# Reading a Designed Interface, One Trial at a Time

Let us begin with the surface that the binder covers. It is a run of small and medium hydrophobic side chains on neighboring strands, ringed by loops that carry aromatic rings, exposed backbone and charge of both signs. It belongs to UDP-N-acetylglucosamine diphosphorylase/glucosamine-1-phosphate N-acetyltransferase from the Terrabacteria group, an enzyme that makes the cell-wall precursor UDP-N-acetylglucosamine. The sequence shown may be one domain of it.

Target sequence: MGPFSRLRPGSVLDDGVRVGTHAEIKNSHIGAGTAIAHFSAVLDSDVGVGANIGAGTVTANFDGLDKHRTEIGDRAQVGSDTILVAPVRVGDDAYTAAGSVITADVPAGSLAVERAEQKIVPGWTERRRGRRKGEDST

The binder was a 64-residue minibinder that laid two helices and a following loop on that surface.

Starting binder sequence: HDEEDEFYYIIKQLIKLAAYYADRSKDKEDIREIIRLIFEEIFEDYGNEEMWKIVERELDRLLQ

Structure prediction before any mutation:
């Protein structure tokens, strides 16, 4: 288990689990050989064997009313910076593309991609600087 | 300040989740509550009001 990582109440880590730095694990079962990379929060989750939880992954376990669980299958590949909005199941051998907000189940062997189309605002930096210079109000 | 550096990735993810909800017209107060509750799950005794103020400022900008 890497430095500054916290294994919180209700968690069971099976043999060979690797946990990166600054990871939070609470009320979760982590199957054998699974890797949880840096800066991830794995809350209220059941994770299978040999999965890879990419850096900065967050399981969003509250929906504003109730707490829900996340299920992540065997050999699943959760891309870095994924948000898993519980309740949700990521199937065996499934992938989430980096940066995705996942709100629906991902079938086994599937790739889920959810992120906004890239938007470019040309000249943003210079316009922002100009706005700051002209911020004096009368 | 070390706590802020250690968890800034998670804070960014909380703001991304808030942005996701804002695009779906979820009520501002509901969004703040959801993010606060998840923040507290992650950072319990470890988190502090200083870290929450960082999150709150970003939420204010996002949600107006």
């Amino acid at each position: 288990m890497g430095p500054f990582s916290r294994l919180r109440p209700g968690s069971v880590l099976d043999d060979g689990v690797r946990v990166g730095t600054h990871a939070e694990i609470k009320n979760s079962h982590i199957g054998a050989g699974t890797a949880i990379a840096h800066f991830s929060a794995v809350l209220d989750s059941d994770v299978g064997v040999g999965a890879n939880i990419g850096a900065g992954t967050v399981t969003a376990n509250f929906d504003g009313l109730d707490k829900h669980r996340t299920e992540i299958g065997d050999r699943a590949q959760v891309g870095s910076d994924t948000i898993l909005v519980a309740p949700v199941r990521v199937g065996d051998d499934a992938y989430t593309a980096a940066g995705s907000v996942i709100t629906a189940d991902v079938p086994a062997g599937s790739l889920a991609v959810e992120r906004a189309e890239q938007k470019i605002v040309p000249g943003w930096t210079e316009r922002r600087r100009g706005r700051r210079k002209g911020e004096d109000s009368t | 300040h070390d706590e802020e550096d250690e968890f800034y990735y998670i804070i960014k993810q909380l703001i991304k989740l808030a942005a996701y909800y804002a695009d779906r017209s979820k009520d501002k107060e509901d969004i703040r509550e959801i993010i606060r509750l998840i923040f507290e799950e992650i950072f319990e005794d470890y988190g502090n009001e200083e870290m929450w103020k960082i999150v709150e400022r970003e939420l204010d900008r996002l949600l107006q």

Both the structures and the effects on binding described here were computed; none was measured in an experiment.

On the target, V58, A60, I83 and V85 formed the greasy center. F39, G56 and D81 lay toward one side, V101, T103 and E114 toward another, and F62, D63 and G64 formed a loop near the binder's second helix. R6, R8 and K26 supplied positive charge. On the binder, helix 1 placed Q13, K16 and L17 over the center, with E6 and Y9 near H22 and F39 of the target, and Y20 near V101. Helix 2 contributed I34, L37, I38, E41 and I42, and the loop after it contributed E44 and Y46. The starting design was the first template. For each trial, you may like to guess the result from the edits alone.

**Trial 1.** The edits were L to Q at position 17, on helix 1, and I to V at position 38, on helix 2. Together they were predicted to be severely damaging, and the template stayed unchanged. Before the edits, L17 sat against the target's I83 and I38 against its A60. Afterwards the model no longer placed the binder reliably, so there were no new contacts to interpret. A polar amide in a greasy spot is a likely contributor, but the pair cannot be separated.

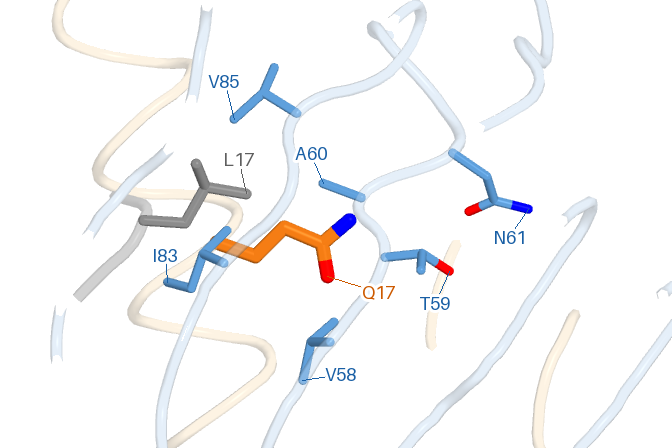
Close-up of L17Q, with the old side chain gray, the new one orange and the target's residues, including A60 and I83, blue. Dashes in these pictures mark polar contacts in a single prediction; a bond that most other predictions lack is treated as absent in the text.

**Trial 2.** The edits were E to F at position 6, on helix 1, and E to K at position 33, on helix 2. The predicted effect was positive, and both edits entered the template. E6 had touched only the target's H22; F6 reached H22, E24 and F39. E33 had made no lasting contact, whereas the side chain of K33 hydrogen-bonded to the backbone of G64. The unchanged Y9 also gained contacts with G56 and D81, though a few contacts elsewhere were lost. Probably the aromatic ring suited the neighborhood of F39 better than a charged side chain did, but the trial doesn't divide the credit.

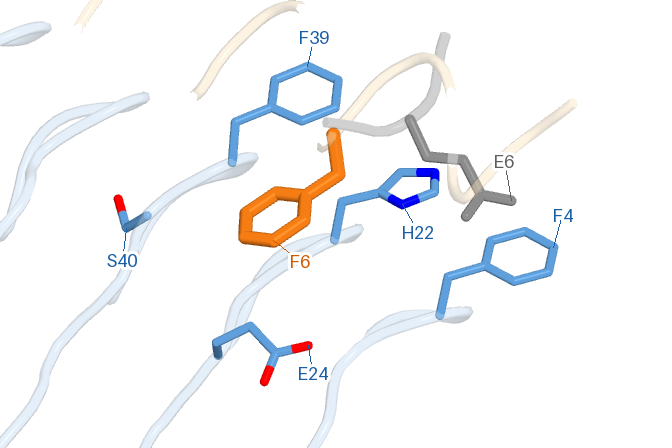
Close-up of E6F beside the target's H22, E24 and F39.

**Trial 3.** The edits were D to I at position 5 and K to S at position 16, both on helix 1, and I to N at position 34, on helix 2. The set was predicted to be severely damaging, so the template was kept. K16 had hydrogen-bonded through its side chain to the backbone of D81 and G99 while lying along I83 and V101; S16 only grazed I83. N34 kept little of I34's contact with D63, while I5 still met F39. The short serine probably could not span the distance that lysine had covered, although three edits share this result.

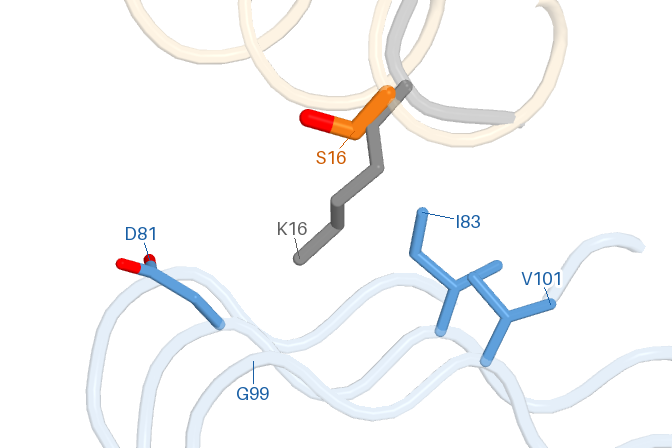
Close-up of K16S near the target's D81, I83, G99 and V101.

**Trial 4.** The edits were E to Q at position 3, on helix 1, and K to M at position 33, on helix 2. They were predicted to be tolerated, with no real change, and the template kept E3 and K33. Position 3 made only slight contact with H22 in either form. M33 gave up the hydrogen bond to the backbone of G64 but rested against that same glycine. Perhaps contact from the long, flexible methionine made up for the lost polar interaction.

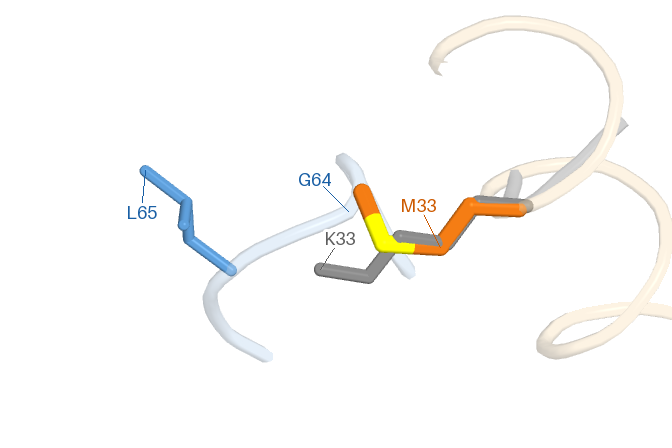
Close-up of K33M near the target's G64 and L65.

**Trial 5.** The edits were I to F at position 10 and Y to L at position 20, both on helix 1, and Y to F at position 46, in the loop after helix 2. The predicted effect was negative, and none was adopted. F10 actually made more contact than I10 had, meeting F39, S40, A41 and V58. L20, however, kept V101 and lost T103 and E114, including a hydrogen bond to T103. F46 still covered R6. Leucine's lack of a polar group may have contributed, but the extra contact at position 10 shows that more touching did not guarantee a better prediction.

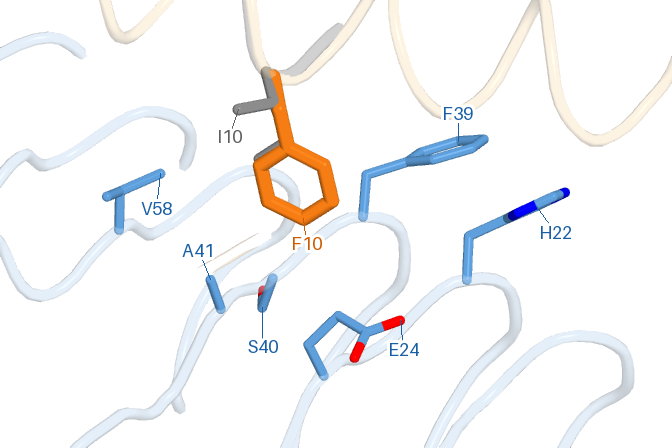
Close-up of I10F near the target's F39, S40, A41 and V58.

**Trial 6.** The edits were R to K at position 24, at the far end of helix 1, and E to D at position 41, on helix 2. The pair was predicted to be tolerated, leaving the template as it was. R24 had formed a salt bridge with the target's E114, and K24 made no steady contact. D41 kept the salt bridges with K26 and K67 and the hydrogen bond to N61, and its backbone still bonded to R8. Retaining the negative charge at position 41 probably helped the binder absorb the change.

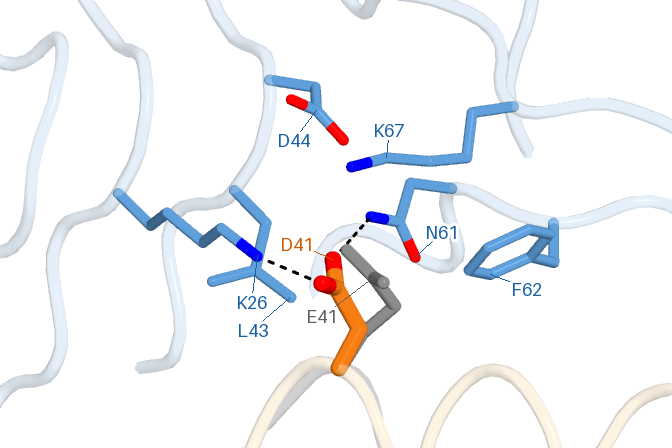
Close-up of E41D near the target's K26, N61, F62 and K67.

**Trial 7.** The edits were Y to M at position 9, on helix 1, and Y to Q at position 46, in the loop. Their predicted effect was neutral, and the template did not change. Y9 had touched F39, G56 and D81 and hydrogen-bonded to D81; M9 kept only F39. Q46 stayed against R6 and added a hydrogen bond to it. That new polar contact may have offset the loss at position 9, though the trial could not test this.

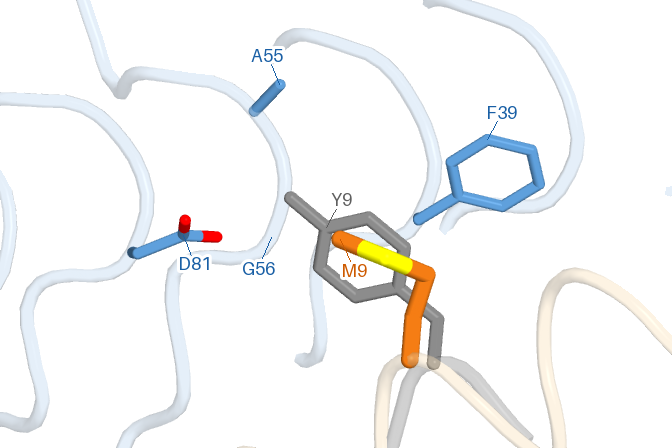
Close-up of Y9M near the target's F39, G56 and D81.

**Trial 8.** The edits were I to H at position 34, L to I at position 37 and E to V at position 41, all on helix 2. They were predicted to be severely damaging, and the template was retained. I34 had met D63, L37 had met F62 and G64, and E41 had bridged to K26 and K67. With all three changed, the model gave no dependable placement, so the new contacts are unknown. Valine cannot replace a negative charge facing two lysines, which is a plausible part of the loss but not a proven one.

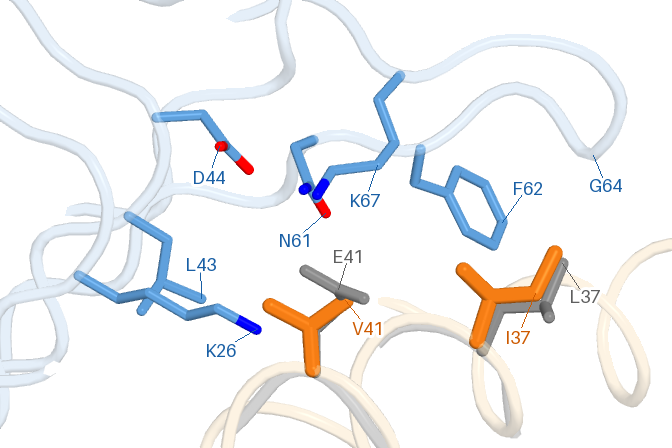
Close-up of E41V and L37I near the target's K26, F62, G64 and K67.

**Trial 9.** The edits were F to M at position 6 and K to N at position 16, both on helix 1. This pair was predicted to be damaging, so F6 and K16 stayed. M6 held on to H22 and F39 but lost E24. N16 merely brushed I83, without the hydrogen bonds to the backbone of D81 and G99 or the contact with V101. Asparagine is polar but much shorter than lysine, so reach again seems a reasonable explanation, with the change at position 6 as a possible partner.

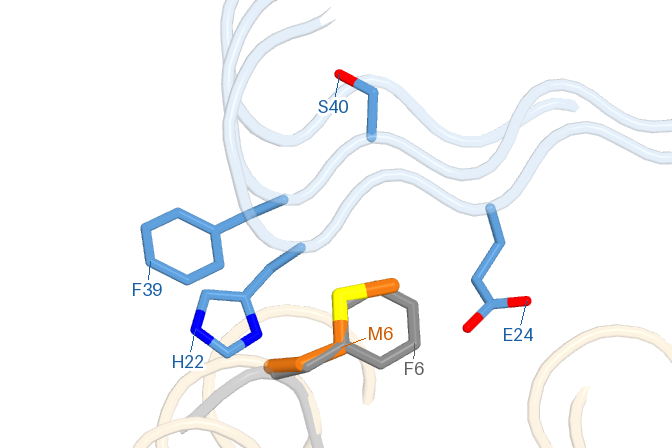
Close-up of F6M near the target's H22, E24 and F39.

**Trial 10.** The edits were Y to R at position 9, on helix 1, and L to F at position 37, on helix 2. Together they were predicted to be advantageous, and both joined the template. R9 kept F39 and G56, added A55 with a hydrogen bond to its backbone, and formed a salt bridge with D81. F37 stayed on F62 and exchanged G64 for K67. Arginine's positive charge beside D81 offers a simple reason for the gain, but F37 may have contributed too.

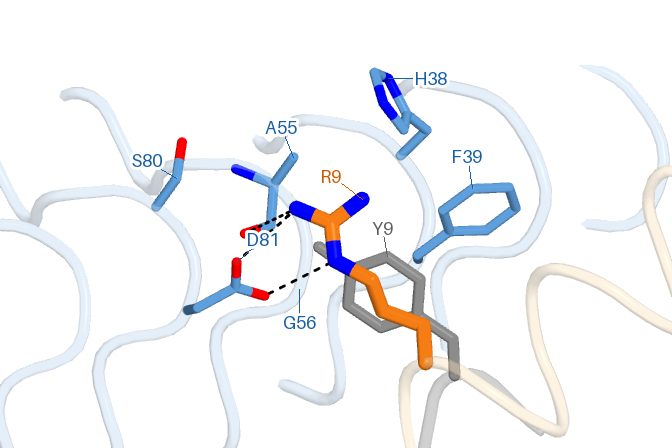
Close-up of Y9R near the target's F39, A55, G56 and D81.

**Trial 11.** The edits were H to S at position 1, at the start of the chain, S to G at position 25, in the loop between the helices, and D to G at position 45, in the loop after helix 2. The predicted effect was positive, and all three were carried forward. Yet positions 1 and 25 had no steady contact with the target before or after, and position 45 only skimmed R6 in both forms. The contacts do not explain this improvement.

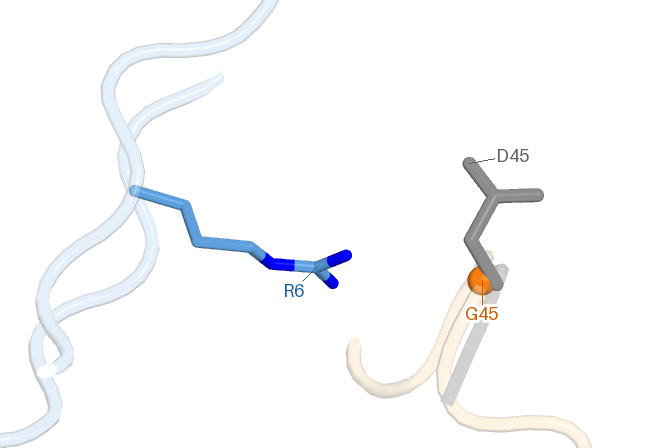
Close-up of D45G near the target's R6.

**Trial 12.** The edits were D to G at position 2 and Y to H at position 20, both on helix 1. They were predicted to be tolerated, and the template kept D2 and Y20. Position 2 made the same faint contact with H22 and F39 either way. H20 stayed on V101 but lost T103 and E114, along with the hydrogen bond to T103. Histidine is still aromatic, and that may be enough at this edge of the interface.

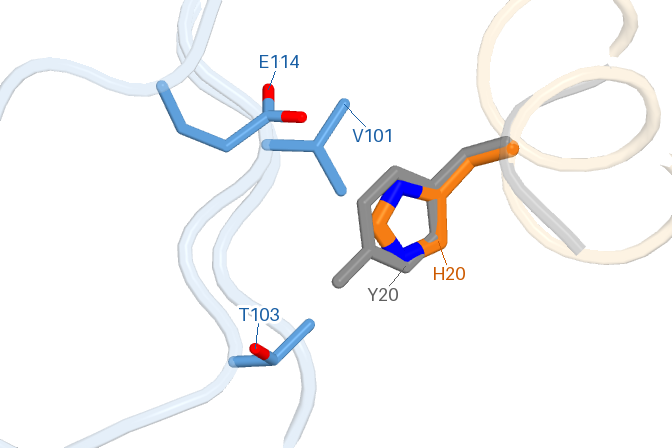
Close-up of Y20H near the target's V101, T103 and E114.

**Trial 13.** The edits were F to Y at position 6 and L to I at position 17, both on helix 1. They were predicted to be damaging, and neither was kept. Y6 remained on H22 and F39 but lost E24. I17 kept I83 and added A60, while the unchanged K16 lost its hydrogen bond to the backbone of D81. Tyrosine's added hydroxyl may have fitted less well than phenylalanine's plain ring, but the shift around K16 could matter as much.

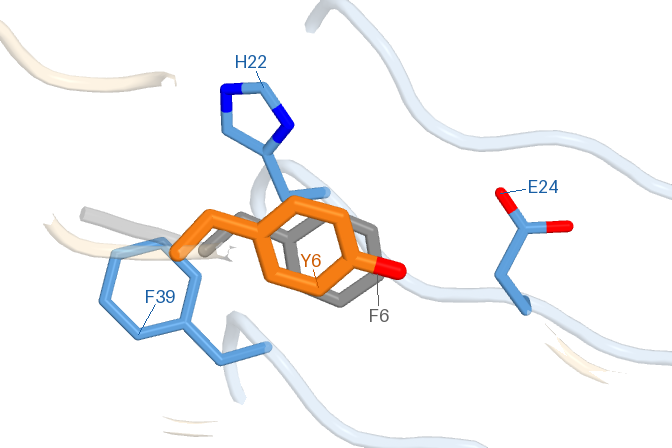
Close-up of F6Y near the target's H22, E24 and F39.

**Trial 14.** The edits were D to G at position 2 and K to R at position 12, both on helix 1. Little or no effect was predicted, and the template stood. G2 grazed H22 and F39 just as D2 had, and position 12 had no steady target contact in either form. Swapping one positive side chain for another away from the interface would be expected to change little.

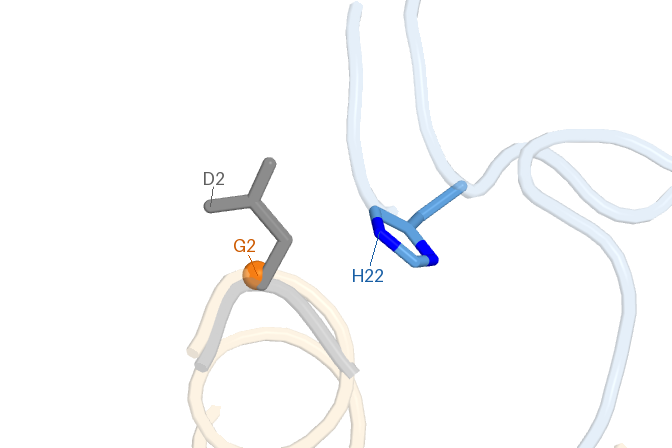
Close-up of D2G near the target's H22.

**Trial 15.** The edits were D to R at position 5 and Y to H at position 20, both on helix 1. The pair was predicted to be tolerated, and the template was not altered. R5 lay against F39 as D5 had, despite the reversal of charge. H20 kept V101 and T103 but lost E114 and the hydrogen bond to T103. The surviving contacts probably account for the small effect.

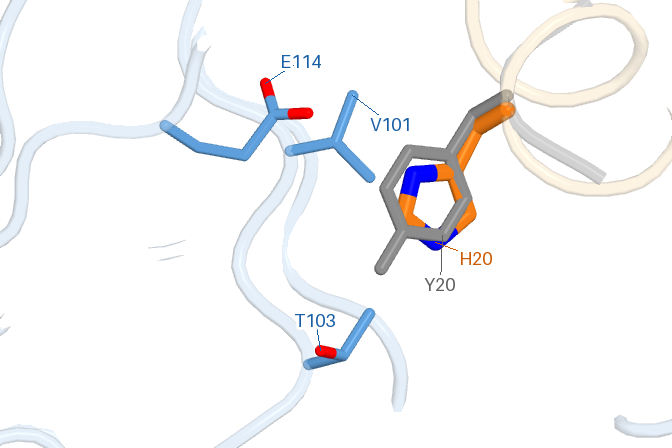
Close-up of Y20H near the target's V101, T103 and E114, from the trial that also changed position 5.

**Trial 16.** The edits were L to I at position 17, on helix 1, and I to F at position 38, on helix 2. The predicted effect was strongly negative, and the template kept both original residues. I17 still met I83, and F38 touched A60 plus N61 and F62. Even so, K16 again lost its hydrogen bond to the backbone of D81, and F6 lost E24. Phenylalanine's extra bulk may have disturbed the packing nearby, though the contacts alone cannot settle that.

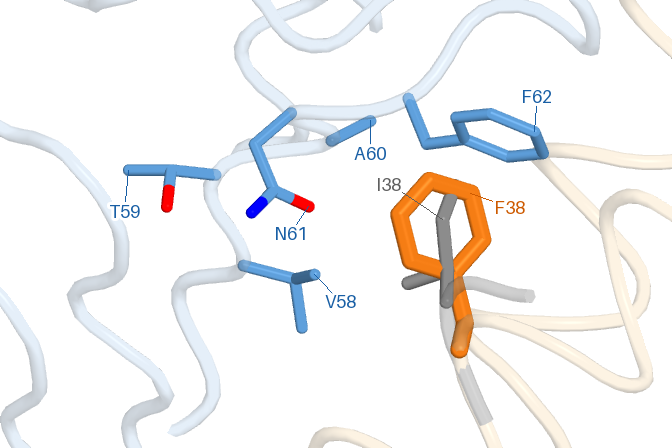
Close-up of I38F near the target's A60, N61 and F62.

**Trial 17.** The edits were D to G at position 2 and I to R at position 11, both on helix 1, and D to E at position 27, in the loop between the helices. The set was predicted to be tolerated, and the template remained in place. Positions 11 and 27 had no steady target contact before or after, and position 2 kept its light touch. The unchanged Y46 lost a hydrogen bond to E24, with no clear penalty. Edits this far from the target would be expected to matter little.

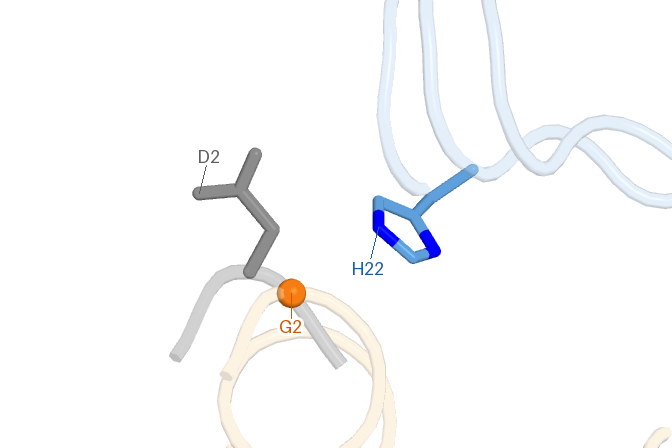
Close-up of D2G near the target's H22, from the trial that also changed positions 11 and 27.

**Trial 18.** The edits were D to G at position 2, I to R at position 11 and Y to H at position 20, all on helix 1. They were predicted to be tolerated, and none entered the template. H20 kept V101 and T103 without E114 or the hydrogen bond to T103. Position 11 still made no steady contact, and Y46 again lost its bond to E24. An aromatic ring at position 20 probably preserved enough of the contact.

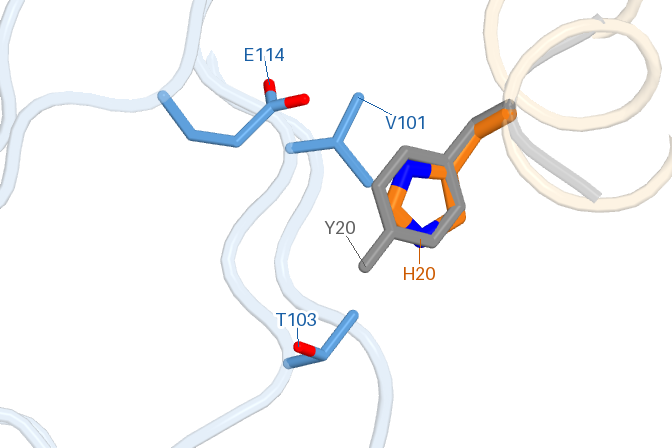
Close-up of Y20H near the target's V101, T103 and E114, from the trial that also changed positions 2 and 11.

The overall best design was therefore the template from trial 11, which combined E6F, E33K, Y9R, L37F, H1S, S25G and D45G. It was predicted to be far better than the starting design.

Final binder sequence: SDEEDFFYRIIKQLIKLAAYYADRGKDKEDIRKIIRFIFEEIFEGYGNEEMWKIVERELDRLLQ

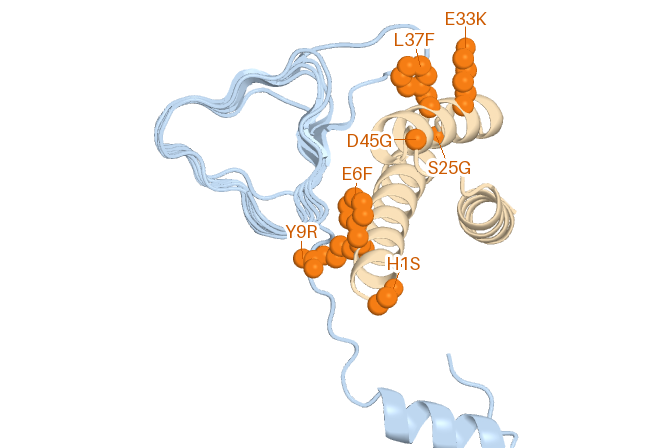
The whole final complex, with the target pale blue, the binder pale orange and the side chains that differ from the start shown as orange spheres.

What, then, did this target want from a binder? At the greasy center, the predictions favored leucine at position 17 and isoleucine at 38, facing I83 and A60 of the target. Every set that changed them fared worse, but they were never tested alone. At position 16 they favored a long, positive side chain that could reach the backbone of D81 and G99; serine and asparagine both appeared in losing sets.

Near H22, E24 and F39, phenylalanine at position 6 was favored over glutamate, methionine and tyrosine, always with another edit present. Arginine at position 9 suited D81, and phenylalanine at 37 suited F62, although those two arrived together. At position 41, a negative charge facing K26 and K67 looked worth keeping: aspartate was tolerated, while valine appeared in a badly losing set. A hydrophobic residue at position 34 also seemed prudent, since asparagine and histidine both came with large losses.

Other places were more forgiving. Position 20 accepted histidine in three trials, and position 33 accepted methionine in place of lysine. Positions 2, 11 and 12 tolerated change, as expected where contact was faint or absent. The predictions advise against shortening K16, putting polar groups into the center or assuming that more contact means stronger binding. The gain from positions 1, 25 and 45 remains a useful caution: not every predicted improvement can be read from the interface.